Interviewer: The target, a bacterial DUF6957 domain-containing protein, ends in a phenylalanine that lies right in the binding site. Its sequence is: MKELHEITDLLYGDGKPMSGSKVGQDEAVRIVRERHPYAEYCLVSNWRWLDLDVTQEQRDELVRTNRQPVVIYAHTVIYDSQRKWDVGDFVRTSYLHKFEDDFIFQTLNTIYILIGDGIRTKTSLENLGRIF

The 78-residue minibinder starts as: DPLQDAIRQSVDRIKIAASIAETKGLEDTPDFLHAKELRRAYRRGLDGFAAGTLSGAEFERVLRSLIPQLDEIIARNQ

Co-folded model of the target and the binder:
């Protein structure tokens, strides 16, 4: 049961409070669409910023491919421009490419707009691989 | 542990199905819309277990129901 406890702790456990967007959803979308007019975007809430404990080799590979060892796990999708996710779905992002203005979480494929406050915590790649 | 095994097996199949759908452009086909519903059922089960509204045995039964359906989708589309 140790692995199951680690999964539930990752998804629901304690962590460091982290602020997301300080502007409303409509304004956050306008900012993202103005800066990234052709990007797909996904609004999320109840999100967790997951710093990934990776080896140096894994870190070097991420850097080589314009990525950082961070993902977002969001319990709630508010809106998905690709309609890949329905309202209320959960999502785990791919690795971070660029983070802007404390709420624009850009991956290589999609911009995730972090609505409201979230939780920041650290986990392993192994533990992350046990969810979804 | 049977529950942990069922979780691991479910997650593995969900990932494989998503990879097939993306690689082959099949995301909007009936099989992969069904796979997305199975992913939602997995998450509802996990949420219920974590909240204490679903027992471990009940969660395992949900997962054991999902696994063969995901296996069929994967087999049909490989």
């Amino acid at each position: 049961m140790k692995e199951l406890h680690e999964i539930t702790d990752l998804l629901y456990g304690d962590g460091k409070p982290m602020s997301g967007s300080k502007v409303g959803q409509d304004e956050a979308v306008r900012i993202v669409r103005e800066r990234h007019p052709y990007a797909e975007y996904c609004l999320v809430s109840n999100w967790r910023w997951l710093d990934l404990d990776v080896t140096q080799e894994q870190r070097d590979e991420l850097v080589r491919t314009n990525r950082q060892p961070v993902v977002i796990y969001a319990h709630t999708v508010i809106y998905d421009s690709q309609r890949k996710w329905d309202v209320g779905d959960f999502v785990r992002t791919s690795y971070l490419h660029k983070f802007e203005d404390d709420f624009i979480f850009q991956t290589l494929n999609t911009i995730y707009i972090l609505i409201g406050d979230g939780i920041r915590t650290k986990t392993s790649l192994e533990n992350l691989g046990r969810i979804f | 542990d049977p529950l942990q095994d069922a979780i691991r097996q479910s997650v593995d199949r969900i990932k494989i199905a998503a990879s097939i759908a993306e690689t082959k452009g099949l995301e909007d086909t009936p099989d992969f819309l069904h796979a997305k519903e199975l992913r939602r059922a997995y998450r509802r089960g996990l949420d219920g277990f974590a909240a204490g509204t679903l027992s471990g045995a009940e969660f395992e039964r949900v997962l054991r129901s999902l696994i063969p359906q995901l296996d069929e989708i994967i087999a049909r589309n490989q």

How do the two meet?

Designer: Binder helix 1 lies against that residue, Phe132, and the target's N-terminal segment. Helix 2 reaches the target's Tyr12, His75, Trp85 and Phe90, and its acidic pair Asp86 and Asp89. Every structure and outcome here is computed, and none is measured.

Interviewer: What happens with Arg40Gln and Leu46Tyr in the binder?

Designer: The pair is predicted to be deleterious, so the start remains the working design. The variant cannot be placed reliably, leaving its contacts unknown. Glutamine cannot keep Arg40's salt bridges to target Asp86 and Asp89, and tyrosine may crowd the spot by target Leu11. Either could be responsible.

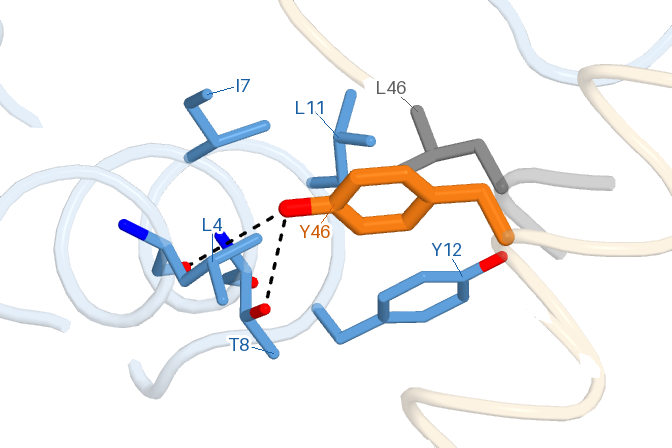
Leu46Tyr is shown near target Leu11 and Tyr12, with the old side chain gray, the new one orange and target residues blue. Throughout, dashed lines are the polar contacts of just the one model drawn; the text follows the consensus of the predictions, so the two can differ.

Interviewer: And Arg43Lys, on helix 2?

Designer: It is predicted to be strongly beneficial and enters the working design. Lysine keeps the hydrogen bond to target His75 and the contact with Phe90, and rests against Tyr73 where arginine hydrogen-bonded. Far away, binder Gln4 gains hydrogen bonds to the target's N-terminal backbone, so the smaller side chain may let the whole binder seat better.

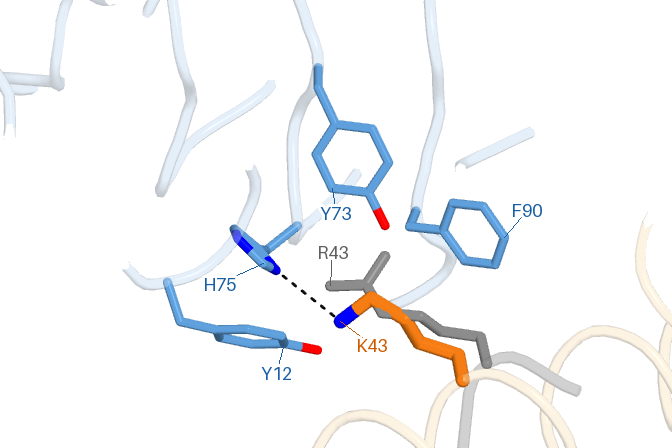
Arg43Lys appears with target Tyr73, His75 and Phe90.

Interviewer: What about Gln4Asn with Leu46Phe?

Designer: That step is predicted to be deleterious and is dropped. The shorter asparagine trades glutamine's backbone bonds along target Met1 to Leu4 for a hydrogen bond to Glu3. Phe46 touches more of the target's first helix than leucine does, but binder Asp47 stops resting on target Tyr12. Wider contact need not mean better fit.

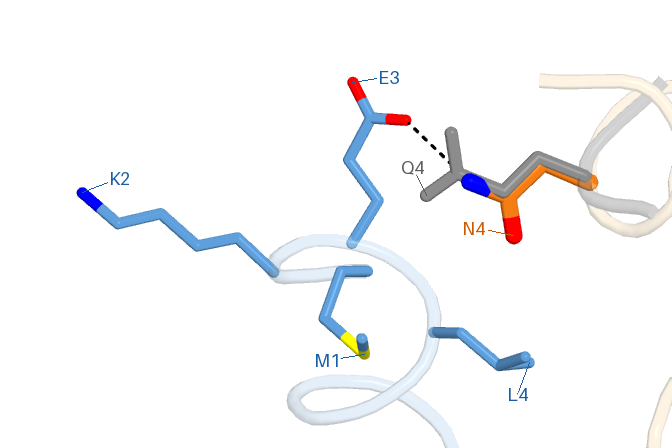
Gln4Asn is drawn beside target Met1 through Leu4.

Interviewer: How do Lys15Val and Ala50Ile fare?

Designer: The prediction is strongly deleterious, so neither stays. Val15 still touches target Phe132 but has no amine to bond with the Gly129 backbone. Ile50 reaches target Thr8 as well as Tyr12, while binder Leu3 and Gln4 lose some of their hold on the target's N-terminus. The added bulk might lever that segment away, though the mutations are not separated.

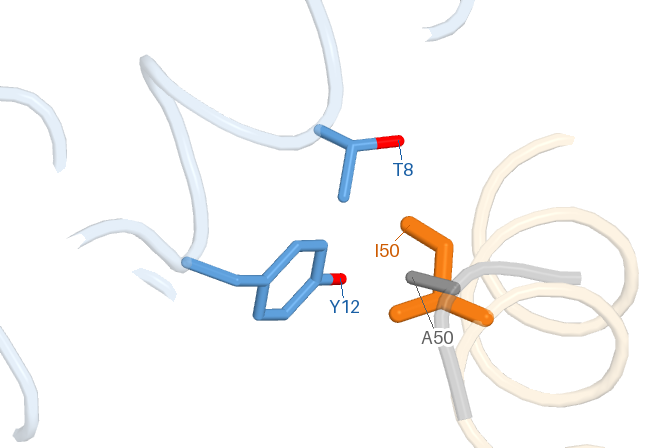
Ala50Ile is shown with target Thr8 and Tyr12.

Interviewer: And Arg8Ser with Lys36Asp?

Designer: They are predicted to be strongly deleterious and are discarded. No trustworthy arrangement emerges for this complex. In the working design, Arg8 has no stable partner, while Lys36 bonds to the backbone of target Lys84. Aspartate cannot donate that bond and may be repelled by the target's acidic pair.

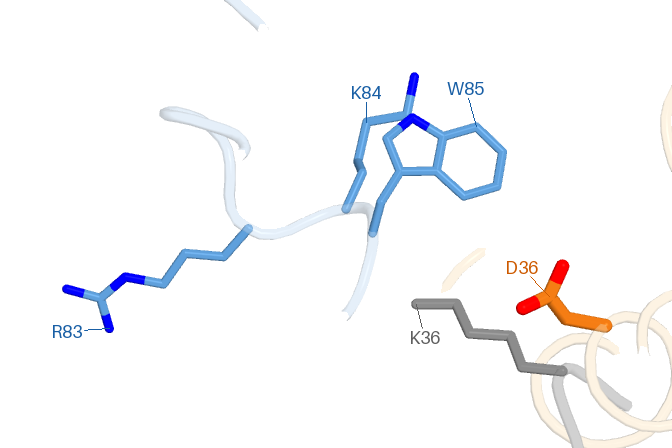
Lys36Asp appears beside target Arg83, Lys84 and Trp85.

Interviewer: What does Gln4His do alone?

Designer: It is predicted to be neutral, and glutamine stays. Histidine gives up the N-terminal backbone bonds but touches and hydrogen-bonds to target Glu3, while binder Val11 gains contact with target Phe132. Those backbone bonds appear replaceable.

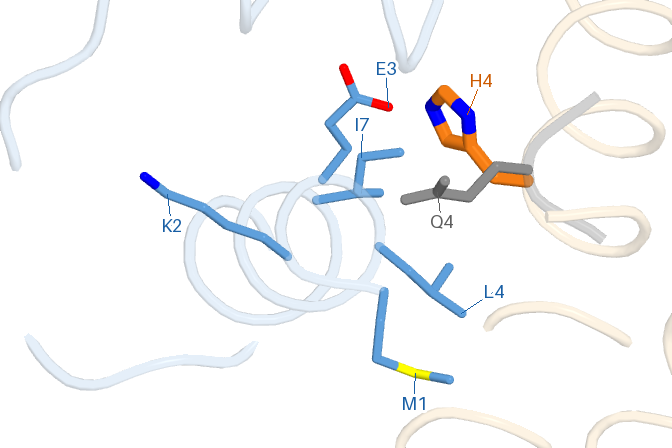
Gln4His is drawn with target Met1 through Leu4 and Ile7.

Interviewer: How about Ala18Ile and His34Phe?

Designer: The predicted effect is neutral, so neither is kept. Ala18 only grazes target Phe132, whereas isoleucine reaches Trp85. Binder Glu22 gains a salt bridge to target Lys84, but binder Ile7 leaves target Leu4, so gains and losses may cancel. Position 34 makes no lasting contact either way.

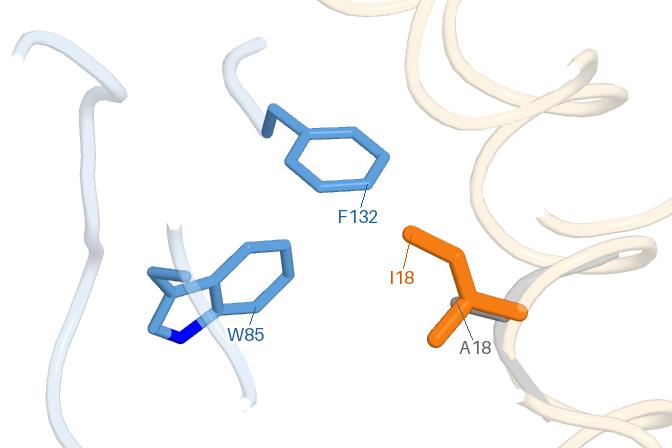
Ala18Ile is shown with target Trp85 and Phe132.

Interviewer: What comes of Gln4Tyr with Leu46Met?

Designer: This step is predicted to be beneficial, and both join the working design. Tyr4 exchanges the backbone bonds for packing across target Met1, Glu3, Leu4, Ile7 and Arg130, also hydrogen-bonding to Arg130. Met46 touches target Ile7 and Tyr12, as leucine does. Binder Val11 gains target Ile131 and Phe132, while binder Ile7 and Phe49 lose target Leu4. The ring may help by spanning both ends of the target chain, but its share is not isolated.

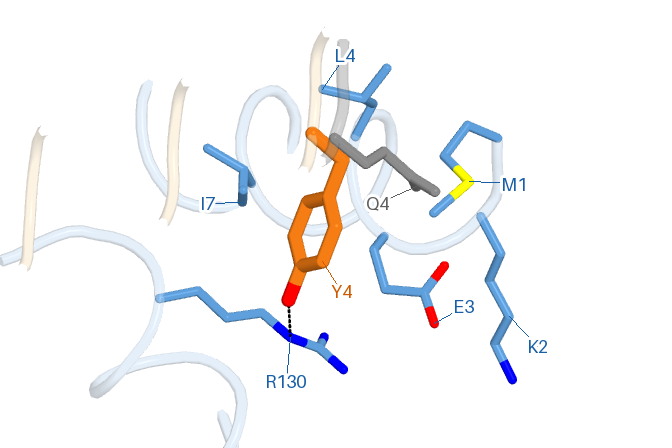
Gln4Tyr appears with target Met1, Glu3, Leu4, Ile7 and Arg130.

Interviewer: And Tyr4Asn, Lys15Val and Ala50Val together?

Designer: They are predicted to be strongly deleterious, and none is retained. Asn4 holds only target Glu3, Val15 keeps the contact with Phe132, and Val50 adds Thr8 to Tyr12. Binder Asp47 loses a backbone hydrogen bond with target Tyr12. Both the missing ring and a branched side chain at 50 could disturb the seating, and Val15 may contribute too.

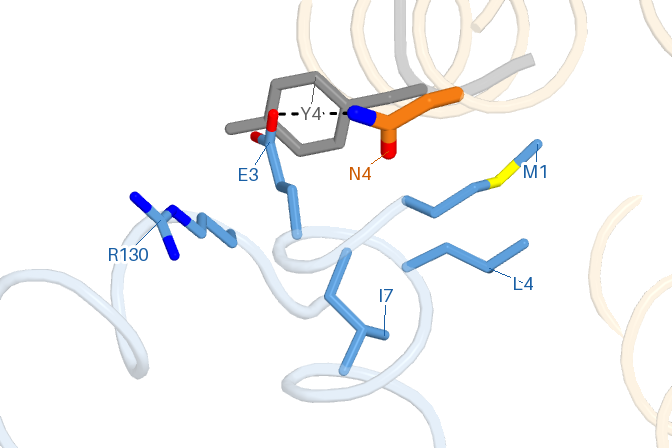
Tyr4Asn is drawn near target Met1, Glu3, Leu4 and Arg130.

Interviewer: What about Ile7Phe, Ile14Phe and Met46Leu?

Designer: The combination is predicted to be beneficial and becomes the working design. Phe7 lies against target Leu4 and Ile7, which the isoleucine only brushes. Phe14 keeps the contact with target Phe132, and the restored Leu46 touches Tyr12. Binder Asp1 and Leu3 pick up target Met1, and binder Ala18 meets target Phe132, although Tyr4 loses some contacts, including its bond to target Arg130. The larger rings plausibly fill hydrophobic space better, but the credit belongs to the set.

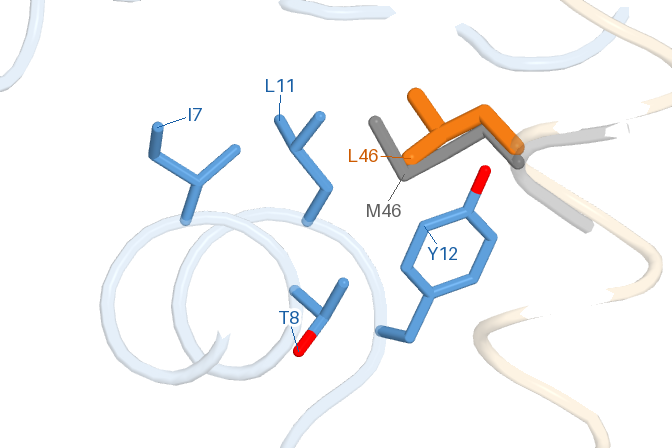
Met46Leu is shown with target Ile7, Thr8, Leu11 and Tyr12.

Interviewer: How does Phe49Tyr fare?

Designer: It comes out neutral in the prediction, so phenylalanine remains. Either ring sits against target Leu4 and Thr8, and the added hydroxyl finds no partner on the target.

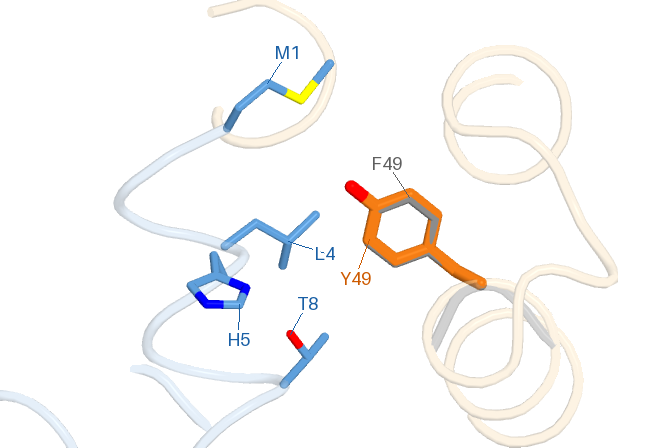
Phe49Tyr appears beside target Leu4, His5 and Thr8.

Interviewer: And Val11Leu, Arg39Met and Tyr42Met?

Designer: This step is predicted to be strongly deleterious and is set aside. Met39 still touches target Phe90 and Phe132, but loses arginine's contact with Trp85 and its bond to the Phe90 backbone. Position 42 moves from target Phe90 to Phe132, and Leu11 adds target Arg130. Binder Phe14, Lys15 and Ala18 all lose Phe132, suggesting that the fit around the target's C-terminus is disrupted.

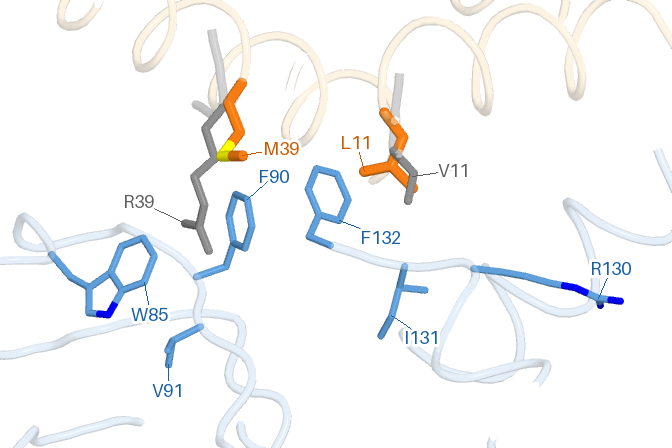
Arg39Met and Val11Leu are drawn with target Trp85, Phe90, Arg130 and Phe132.

Interviewer: What happens with Lys15Glu, Tyr42Met and Lys43Tyr?

Designer: A strongly deleterious effect is predicted, and the working design stands. Glu15 loses the bond to target Gly129 and puts negative charge near the target's terminal carboxylate, which may repel it. Tyr43 still bonds to target His75 but leaves Tyr73. Met42 adds target Phe132 as binder Ala18 and Arg39 lose it. New bonds from binder Arg8 to the target backbone apparently do not compensate.

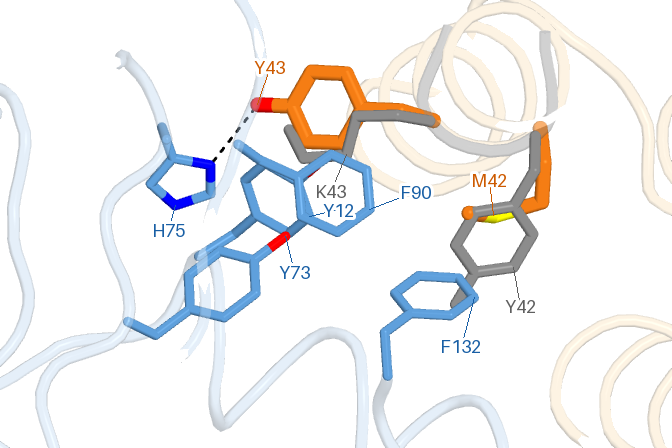
Lys43Tyr and Tyr42Met are shown with target Tyr73, His75, Phe90 and Phe132.

Interviewer: What does Asp47Asn do?

Designer: It is predicted to be neutral and is not adopted. Both side chains touch and hydrogen-bond to target Tyr12, and binder Lys43 gains a bond to the same residue. The charge at 47 seems dispensable.

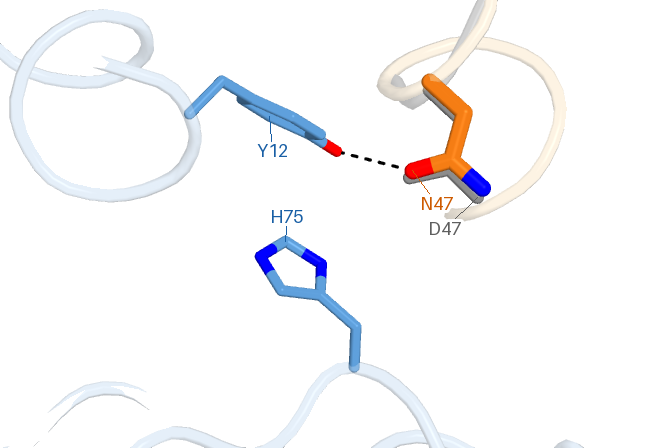
Asp47Asn appears with target Tyr12 and His75.

Interviewer: How about Lys15Tyr, Ala18Ile and Arg39Val?

Designer: Together they are predicted to be strongly deleterious, so all are dropped. The binder shifts, positions 15 and 18 leave target Phe132, and the bond to Gly129 disappears. Val39 keeps only a contact with target Phe90, probably being too short to span the aromatic cluster. The shift also brings binder Arg8 near the like charge of target Arg130.

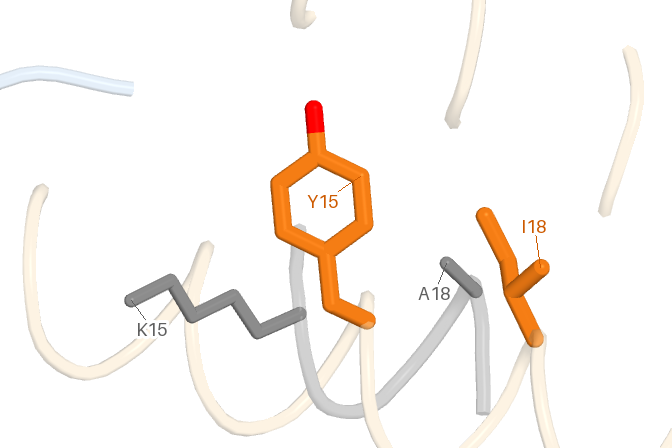
Lys15Tyr and Ala18Ile are shown with the old binder laid onto the new pose and no target residue close enough to draw.

Interviewer: And Tyr4Asp with Ala18Arg?

Designer: The prediction is neutral, leaving the working design unchanged. Asp4 replaces the ring's packing with bonds to the target's N-terminal backbone, as suits a carboxylate at the start of a helix, but it sits near acidic target Glu3. Arg18 gives up target Phe132 and approaches positive Arg92, while binder Arg8 gains a salt bridge to target Glu3. These effects may balance.

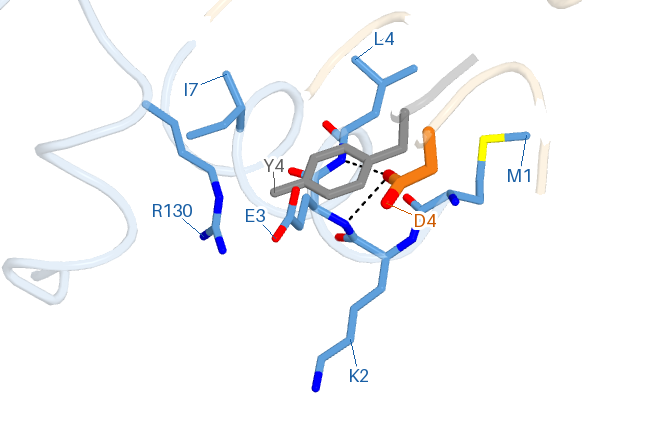
Tyr4Asp is drawn with target Met1 through Leu4 and Arg130.

Interviewer: What comes of Phe7Trp and Arg39Leu?

Designer: They are predicted to be deleterious and are not kept. Trp7 retains target Leu4 and Ile7 and adds Arg130. Leu39 touches target Phe90 and Phe132 but lacks the Trp85 contact and the backbone bond, and binder Tyr4, Val11 and Tyr42 each lose packing. This fits a need for arginine at 39, though tryptophan's bulk could also matter.

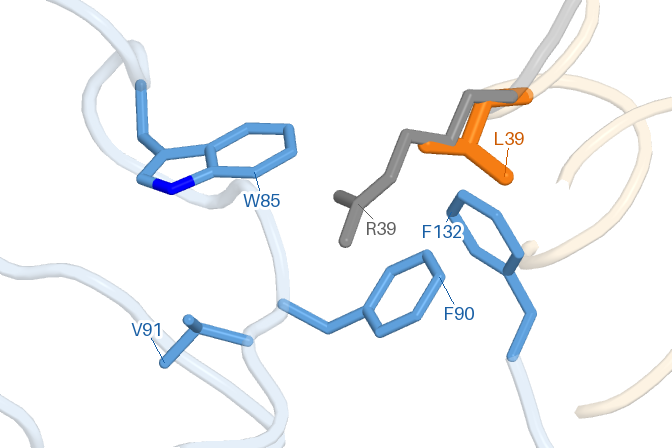
Arg39Leu appears with target Trp85, Phe90, Val91 and Phe132.

Interviewer: Which design comes out best overall?

Designer: The one carrying Gln4Tyr, Ile7Phe, Ile14Phe and Arg43Lys. Together they are predicted to be strongly beneficial relative to the start, and the interface is modelled with confidence. Its sequence is: DPLYDAFRQSVDRFKIAASIAETKGLEDTPDFLHAKELRRAYKRGLDGFAAGTLSGAEFERVLRSLIPQLDEIIARNQ

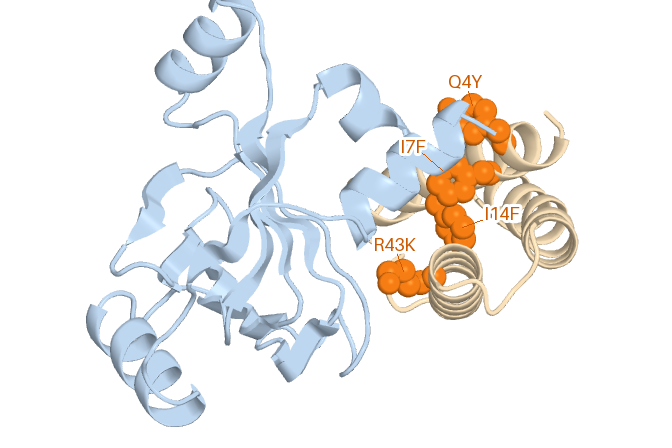
The final complex shows the target in pale blue and the binder in pale orange, with side chains that differ from the start as orange spheres.

Interviewer: So what does this target want from a binder?

Designer: On helix 1, the predictions favor hydrophobic cover for both ends of the target chain. Binder Tyr4 and Phe7 lie over target Leu4, while binder Val11, Phe14, Lys15 and Ala18 surround target Phe132, with the lysine also bonding to the target backbone.

On helix 2, they favor positive side chains of suitable length. Lysine over arginine at 43, facing target Tyr73, His75 and Phe90, is the one gain traced to a single mutation. Arg39 spans the target's aromatic cluster, Arg40 pairs with its Asp86 and Asp89, and Lys36 bonds to its Lys84 backbone. Around target Tyr12, the favored design has leucine at 46, a hydrogen-bonding group at 47 and alanine at 50.

Position 49 accepts phenylalanine or tyrosine, and position 4 can use either packing or backbone bonds, although both variants with asparagine there fall behind. The predictions argue against replacing binder Lys15, Lys36, Arg39 or Arg40, putting a ring at 46, or enlarging Ala50. Each of those cautions is an inference from steps with several mutations.